# Helical minibinder against a Fusarium chromo domain-containing protein

This site posed a problem of mixed chemistry: exposed aromatic and aliphatic side chains lay among carboxylates and a basic loop, so a binder had to cover greasy surface without stranding the neighbouring charges. The target was a chromo domain-containing protein from the Fusarium incarnatum-equiseti species complex, and the binder was a 71-residue minibinder with two helices. Nothing was measured in the lab; all structures were computed, and each effect was judged from how a prediction model rated the interface.

Target sequence: MPTPSAAATAKALTDASEREITSHHVSQEFRAVIFTAEYTTSTGKKITEIPEKNLQEIDEPLVLAYWKQKGGRATTGLGKDGILKVLDEMKRYWVVQWVGYPADEDGVTCETKDVVARKCPEAIIKWRNSLSREQLYMVQDFSIGIGGMGGIPGWALELPTIDEDDLTEAEEENLGIF

Starting binder: MSKMERKLYKILKILRKIFYKLKKYLVDKNGELSAESVSIIRFLMKIIYILYSIFEELFYALPEARKKKKR

Predicted complex (target, then binder):
């Protein structure tokens, strides 16, 4: 009998035709919500336990609807304890969505890059891997570094602090190449 | 995020997109543009970056952003 590992459970739920959350409990040890979910496969209905984060990654509307039906998530005694995913990179912050919350004013905050790197480095990696090349170039000019990848943007980004007269010393050897 | 934070964030994303489009144009047309054209585009990129930097500092100054950065 194959072990119902987290990955296997997630795949089964992803592939299921119907999903329903029947109940939840709070793990104080991990400060996380654990759902009891019922799902329908070709062989019938099955029941499993799954962490809130993992189910939200599979079927976010289901998780959010469950909390709406329960009158909110506050009864768990948990707040914004787990990072669901990174939505964007800024110079000083990651823009994150919290587990159990929607991607709107209630569930999205800006967190310092140190905090996110400690709490959920996987979210950073996943977000960067989700970017197209065009999106990556766009974000990198404003968030990580300037100019190191083609030589054009770095000096352009420094010009707001440099006197124009000083630019002629280093840059105008070859007109318009900078 | 608050209503103001969302508006500033939208502005930041637009400015970032415009900057990228100008940068991509310079790269795609490398060697085909006159020195004057390159200078004008680079000047526009500097203006966009300055505007972005101003709006970003306003964003970080908002109570919601400051609350997350410092106790």
């Amino acid at each position: 009998m194959p072990t119902p590992s987290a990955a296997a459970t997630a795949k089964a739920l992803t592939d299921a035709s119907e999903r329903e959350i029947t109940s939840h409990h709070v793990s104080q040890e991990f400060r996380a919500v654990i759902f009891t979910a019922e799902y329908t496969t070709s062989t019938g209905k099955k029941i499993t336990e799954i962490p809130e984060k993992n189910l939200q990654e599979i079927d976010e509307p289901l998780v959010l609807a469950y909390w709406k039906q329960k009158g909110g998530r506050a009864t768990t005694g948990l707040g914004k304890d787990g990072i669901l995913k990174v939505l964007d990179e800024m110079k000083r912050y990651w823009v994150v969505q919290w587990v159990g919350y929607p991607a709107d004013e209630d569930g999205v905050t800006c967190e310092t890059k140190d905090v996110v790197a400690r709490k959920c480095p996987e979210a950073i990696i996943k977000w960067r891997n989700s970017l197209s090349r065009e999106q990556l170039y766009m974000v990198q000019d404003f968030s990580i570094g300037i100019g190191g990848m083609g030589g054009i943007p770095g000096w352009a980004l420094e010009l707001p602090t440099i006197d124009e007269d000083d630019l002629t010393e280093a840059e105008e050897e070859n007109l318009g190449i900078f | 995020m608050s209503k103001m934070e969302r508006k500033l964030y939208k502005i930041l994303k637009i400015l970032r997109k415009i900057f990228y489009k100008l940068k991509k144009y310079l790269v795609d047309k490398n060697g085909e543009l006159s020195a004057e054209s390159v200078s004008i585009i680079r000047f526009l990129m500097k203006i966009i970056y300055i505007l972005y930097s101003i709006f970003e500092e306003l964003f970080y100054a908002l109570p919601e952003a400051r609350k997350k950065k410092k106790r």

Each candidate was made from, and compared with, the baseline, meaning the best design up to that point. All mutations were in the binder.

## R16I, F19K and F59M

R16I and F19K in helix 1, with F59M in helix 2, reduced predicted binding. Binder Arg16 had paired with target Asp88, Phe19 had rested on target Asp141 and Phe142, and Phe59 on target Met90, Tyr93 and Cys110. The candidate had no reliable pose, so no mutation could be singled out, and the baseline stood.

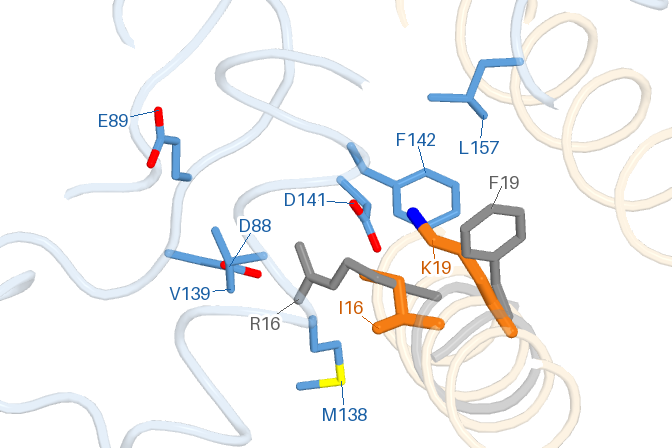
R16I and F19K laid onto the earlier pose near target Asp88, Asp141 and Phe142, with old side chains gray, new ones orange and target residues blue. Throughout, dashed lines are the polar contacts of just the one model drawn; the text goes by what most predictions agree on, which may be fewer bonds.

## K23L

K23L, in helix 1, underperformed in silico and was dropped. Binder Lys23 had formed a salt bridge with target Asp141, which leucine cannot do. The model could not place this candidate confidently, but removing that carboxylate's positive partner was a plausible cause.

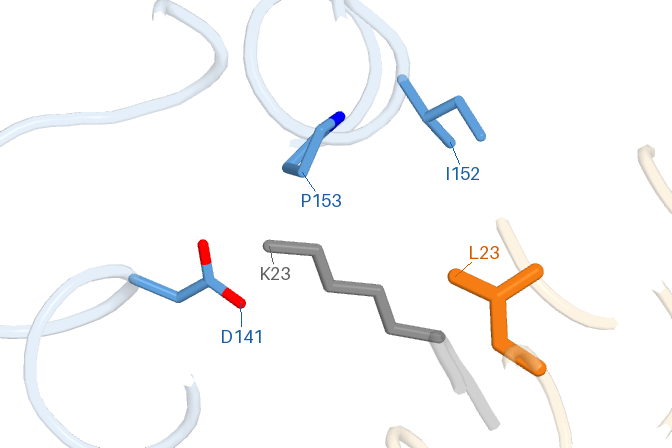
K23L laid onto the earlier pose beside target Asp141, Ile152 and Pro153.

## R16K, K23M and Y52F

R16K, K23M and Y52F together ranked lower and were discarded. In helix 1, lysine kept Arg16's charge without its branched hydrogen-bonding group, and methionine removed the charge facing target Asp141. In helix 2, Tyr52, which lay against target Phe142, lost its hydroxyl. No dependable pose emerged to separate these effects.

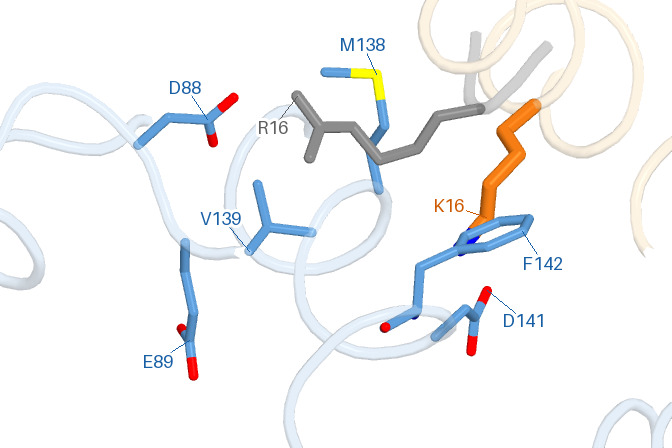
R16K laid onto the earlier pose near target Asp88, Glu89 and Phe142.

## S39E and E57K

S39E and E57K, both in helix 2, gave a predicted gain and entered the baseline. Neither new side chain touched the target consistently. Binder Glu57's salt bridge with target Arg92 disappeared, and as the pose shifted, binder Glu56 lost its packing and backbone hydrogen bond with target Lys91. The contacts did not explain the gain.

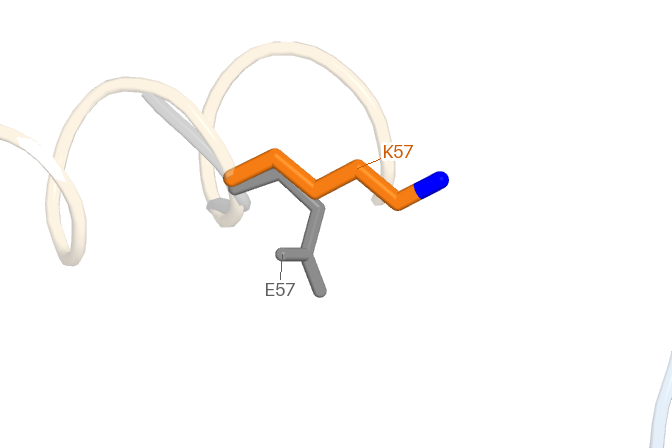
E57K with the old binder laid onto the new pose and no target residue close enough to draw.

## R6W

R6W, early in helix 1, improved predicted binding by a large margin and was kept. Arginine had formed a salt bridge with target Glu105; tryptophan lay across target Asp104, Glu105 and Val108. The broad ring probably covered this loop and strand better, while binder Lys3 took over the salt bridge in the shifted pose. Binder Tyr20 also gained contact with target Glu134.

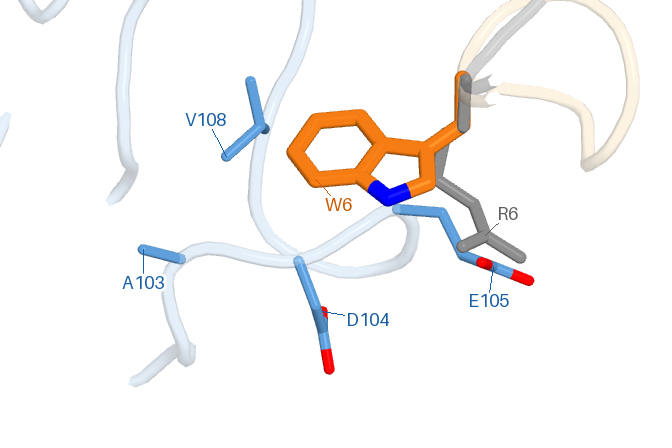
R6W by target Asp104, Glu105 and Val108, with the old binder laid onto the new pose.

## Y9W, F19K and R42K

Y9W and F19K in helix 1, with R42K in helix 2, outperformed the baseline in silico and replaced it. Binder Trp9 kept tyrosine's hydrogen bond to target Asp88 and its packing on Val95, exchanging Met90 for Leu87. Binder Lys19 still lay on target Phe142 and replaced Lys23 as the partner of target Asp141, a dual role suited to its long chain and charged tip. Binder Lys42 only grazed the target. Credit could not be divided.

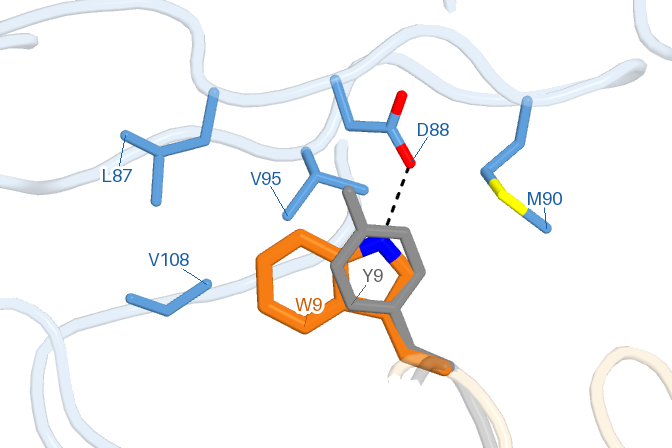
Y9W by target Leu87, Asp88 and Val95, with the old binder laid onto the new pose.

## E56R

E56R, in helix 2, produced a large predicted loss and was rejected. Binder Glu56 had only brushed target Lys91, but arginine put a positive charge close to that lysine. Repulsion was the likely cause, suggesting that even a lightly engaged position could be sensitive to charge.

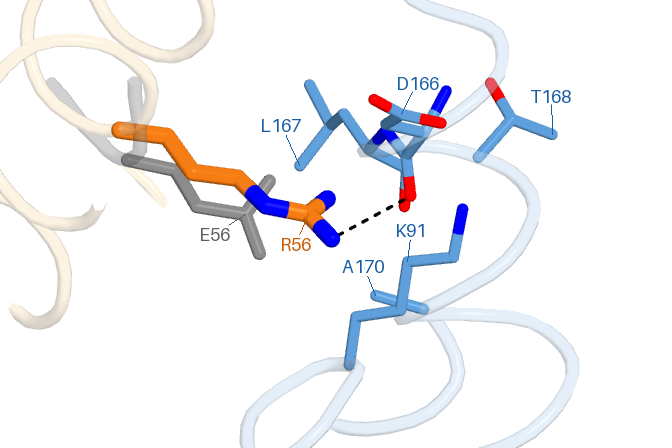
E56R near target Lys91, Asp166 and Leu167.

## Y20H, Y49S and Y60H

With Y20H in helix 1 and Y49S and Y60H in helix 2, the candidate ranked far lower, leaving the baseline in place. Binder His20 retained target Met138 but lost Glu134 and Tyr137. Binder Ser49 gave up tyrosine's packing on target Phe142 and Met149, and binder His60 lacked the hydrogen bonds to the backbone of target Lys91 and Arg92. Smaller side chains had apparently thinned the interface throughout.

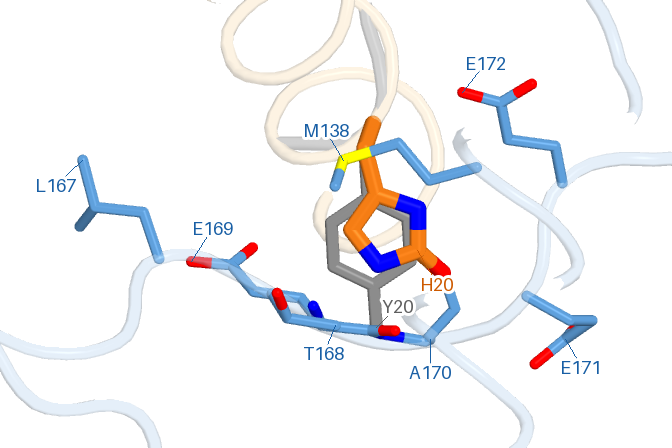
Y20H near target Met138 and Leu167 to Glu172, with the old binder laid onto the new pose.

## Y20S, K42Q and Y52K

Y20S, K42Q and Y52K were predicted to destabilize the complex severely and were not retained. They removed the binder's rings from target Glu134, Tyr137 and Met138 (position 20) and from target Phe142 (position 52), and neutralized the marginal binder Lys42. Lost aromatic packing was a reasonable guess, though no trustworthy pose supported it.

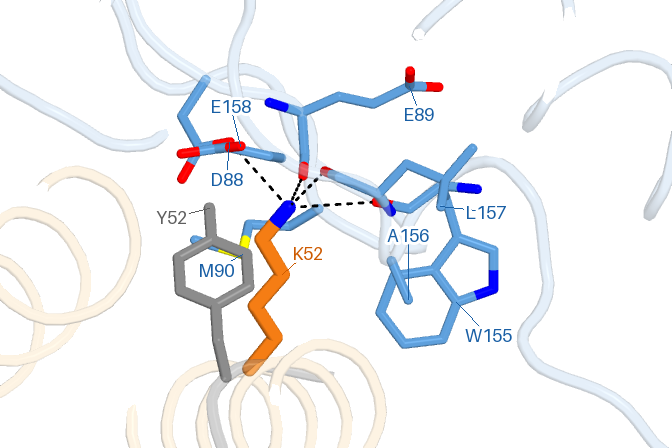
Y52K near target Asp88, Met90 and Trp155.

## Y20H and Y60H

Y20H and Y60H on their own reduced predicted binding, and the baseline held. Binder His20 kept the hydrogen bond to target Glu134 but lost Tyr137. Binder His60 touched only target Tyr93, abandoning the basic loop. The drop was milder than when Y49S was included, implying that binder Tyr49 mattered in this background.

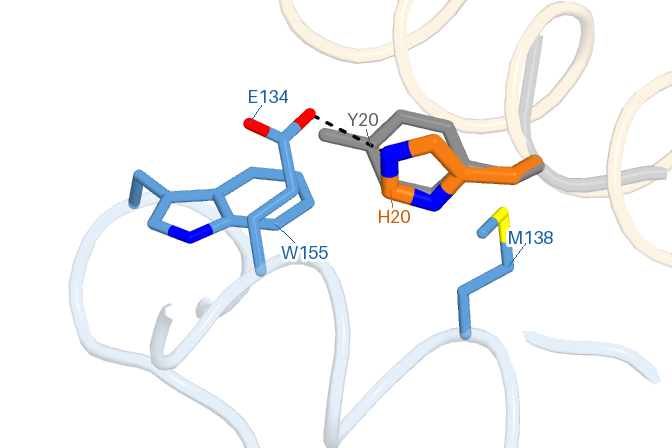
Y20H by target Glu134, Met138 and Trp155, with the old binder laid onto the new pose.

## Y52S and K69A

The helix 2 pair Y52S and K69A underperformed in silico and was set aside. Serine lost binder Tyr52's contact with target Phe142, whereas position 69 had no steady contact before or after. The missing ring was the likelier cause, although it was not tested alone.

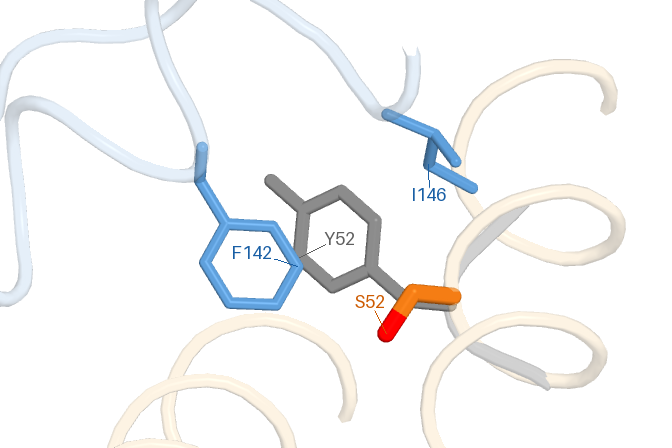
Y52S by target Phe142 and Ile146, with the old binder laid onto the new pose.

## M1K, Y20V and Y49L

A large predicted loss followed M1K, Y20V and Y49L, so none was adopted. In the binder's N-terminal loop, Met1 had packed on target Val95 and Val108 and formed backbone hydrogen bonds with Glu105 and Val108; lysine touched only target Thr109. Binder Val20 could not hydrogen-bond to target Glu134, while binder Leu49 still reached target Phe142. The loosened terminus and the lost polar contact may both have contributed.

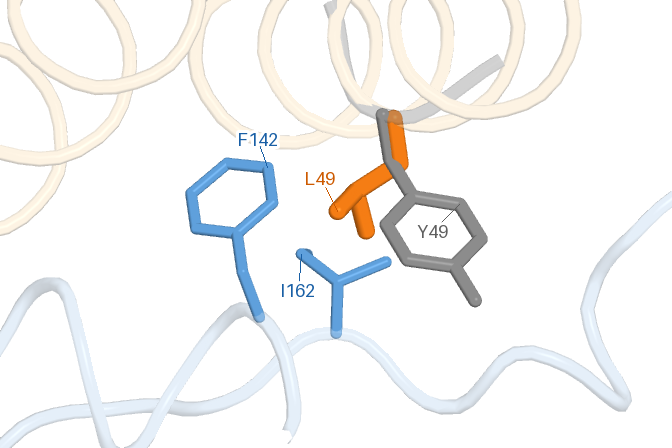
Y49L by target Phe142 and Ile162, with the old binder laid onto the new pose.

## Y20H, Y60H and P63T

Y20H, Y60H and P63T ranked higher and formed the new baseline. Binder Pro63, in helix 2, had scarcely reached target Tyr93, whereas threonine packed on Tyr93 and Cys110. Binder His60 hydrogen-bonded to target Tyr93, His20 kept its bond to target Glu134, and Tyr49 gained one to target Asp141.

Because the histidines alone had ranked lower, P63T made the difference in this background. Added packing may have helped, as may removing a proline, which cannot donate a helical hydrogen bond.

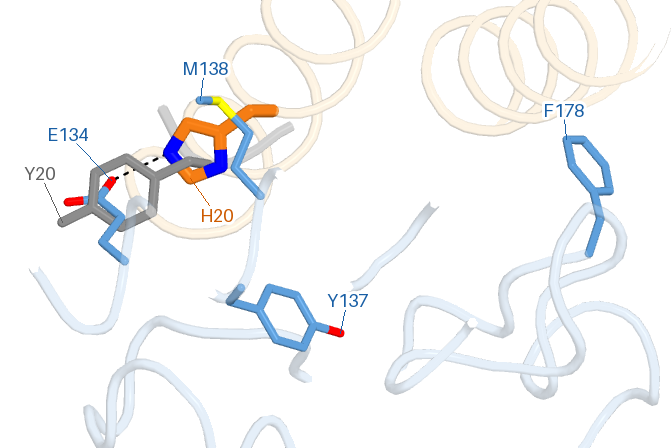
Y20H near target Glu134, Tyr137 and Met138.

## K13S and T63W

K13S and T63W left predicted binding essentially unchanged and were not carried forward. Binder position 13, in helix 1, only skimmed target Asp88 with either residue. Binder Trp63 packed on target Tyr93 and Thr112 and hydrogen-bonded to the Cys110 backbone, but binder Glu64 lost its bond to target Tyr93. Gains and losses may have cancelled.

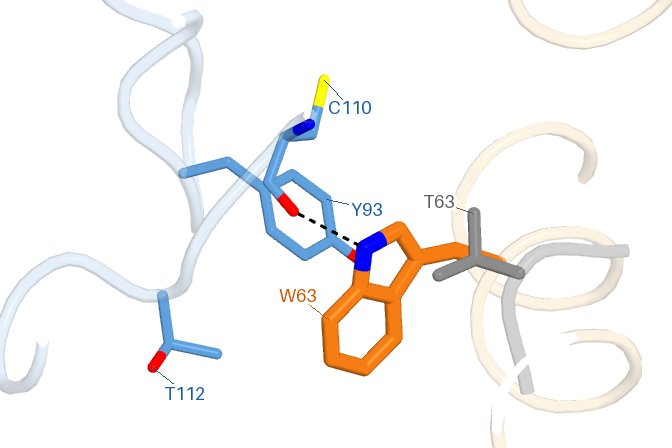
T63W beside target Tyr93, Cys110 and Thr112.

## F59L

F59L, in helix 2, ranked about level with the baseline, which stayed. Leucine kept contact with target Met90 but lost Tyr93 and Cys110. In the shifted pose, binder Lys67 gained a salt bridge with target Glu111 and a hydrogen bond to the Cys110 backbone, perhaps compensating for the smaller side chain.

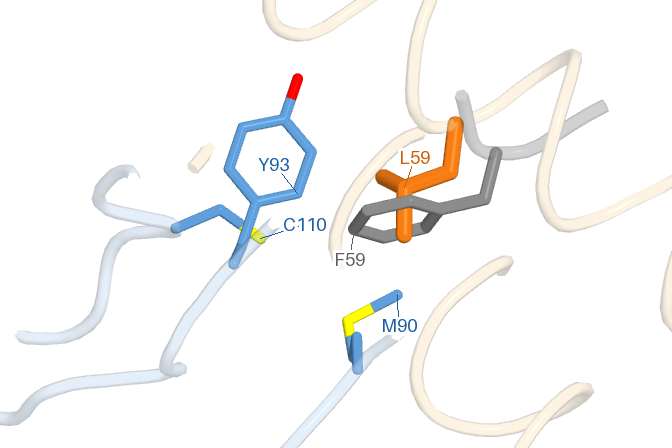
F59L beside target Met90, Tyr93 and Cys110.

## R16S, L26I and E64I

R16S, L26I and E64I sharply reduced predicted binding and were dropped. Serine kept contact with target Phe142 but lost binder Arg16's salt bridge with target Asp88, hydrogen bond to the Glu89 backbone and packing on Val139. Binder Ile64 could not hydrogen-bond to target Tyr93, and binder Tyr49 parted from target Asp141. New packing by binder Ile26, in helix 1, on target Trp155 apparently could not offset these losses.

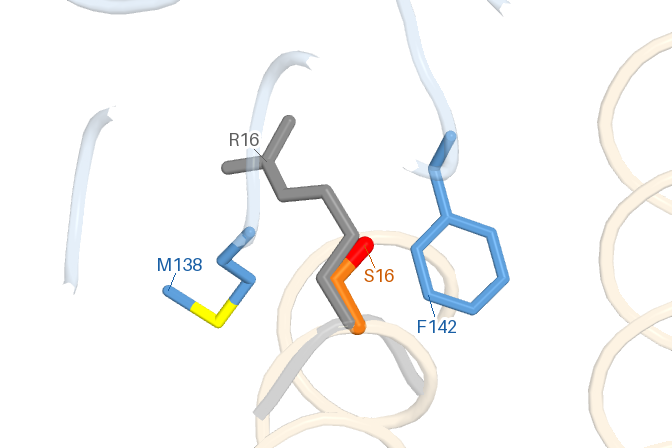
R16S by target Met138 and Phe142, with the old binder laid onto the new pose.

## M1Y and K13S

M1Y with K13S fell far below the baseline in silico and was rejected. Binder Tyr1 preserved the backbone hydrogen bonds but exchanged target Val95 for Cys110, while Ser13 remained marginal. K13S had appeared in a neutral candidate, so suspicion fell on the rigid ring replacing flexible methionine, although the modest contact changes did not fully explain the loss.

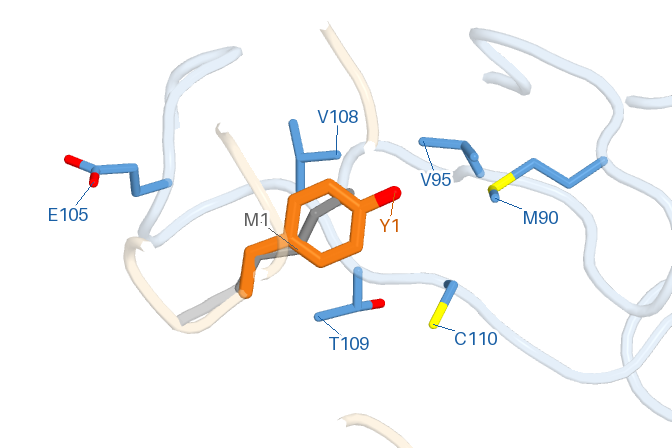
M1Y near target Val95, Val108 and Cys110, with the old binder laid onto the new pose.

## Final design

The best design was the baseline set by Y20H, Y60H and P63T, which also carried R6W, Y9W, F19K, S39E, R42K and E57K. It ranked far above the start, with a confidently predicted interface.

Final binder: MSKMEWKLWKILKILRKIKHKLKKYLVDKNGELSAESVEIIKFLMKIIYILYSIFEKLFHALTEARKKKKR

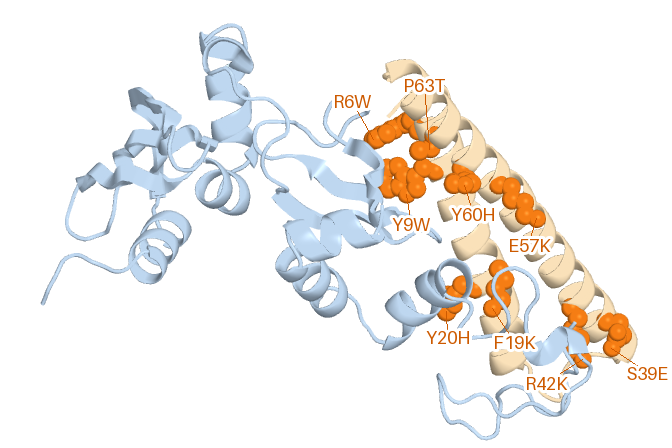
The final complex, with the target pale blue, the binder pale orange and side chains that differ from the start as orange spheres.

## What the predictions favored at this site

At the binder's N-terminus, the predictions favored nonpolar coverage of target Val95 and Val108 by Met1, Trp6 and Trp9, with Trp9 also hydrogen-bonding to target Asp88. Trp6 gave the clearest single gain. Further along helix 1, they favored long cations, Arg16 for target Asp88 and Lys19 for target Asp141, and a hydrogen-bonding ring at position 20 for target Glu134.

On helix 2, they favored Tyr49 and Tyr52 against target Phe142 and an acidic residue at position 56 facing target Lys91 and Arg92. Binder Phe59, His60, Thr63 and Glu64 surrounded target Tyr93, with leucine tolerated at 59 and tryptophan, alongside K13S, at 63.

The changes to avoid were a positive charge at 56, leaving target Asp141 without a cation, and introducing the two histidines while Pro63 remained. Candidates that replaced Met1 or Arg16, or put serine at 20, 49 or 52, also ranked lower, although those mutations were only tested in combinations.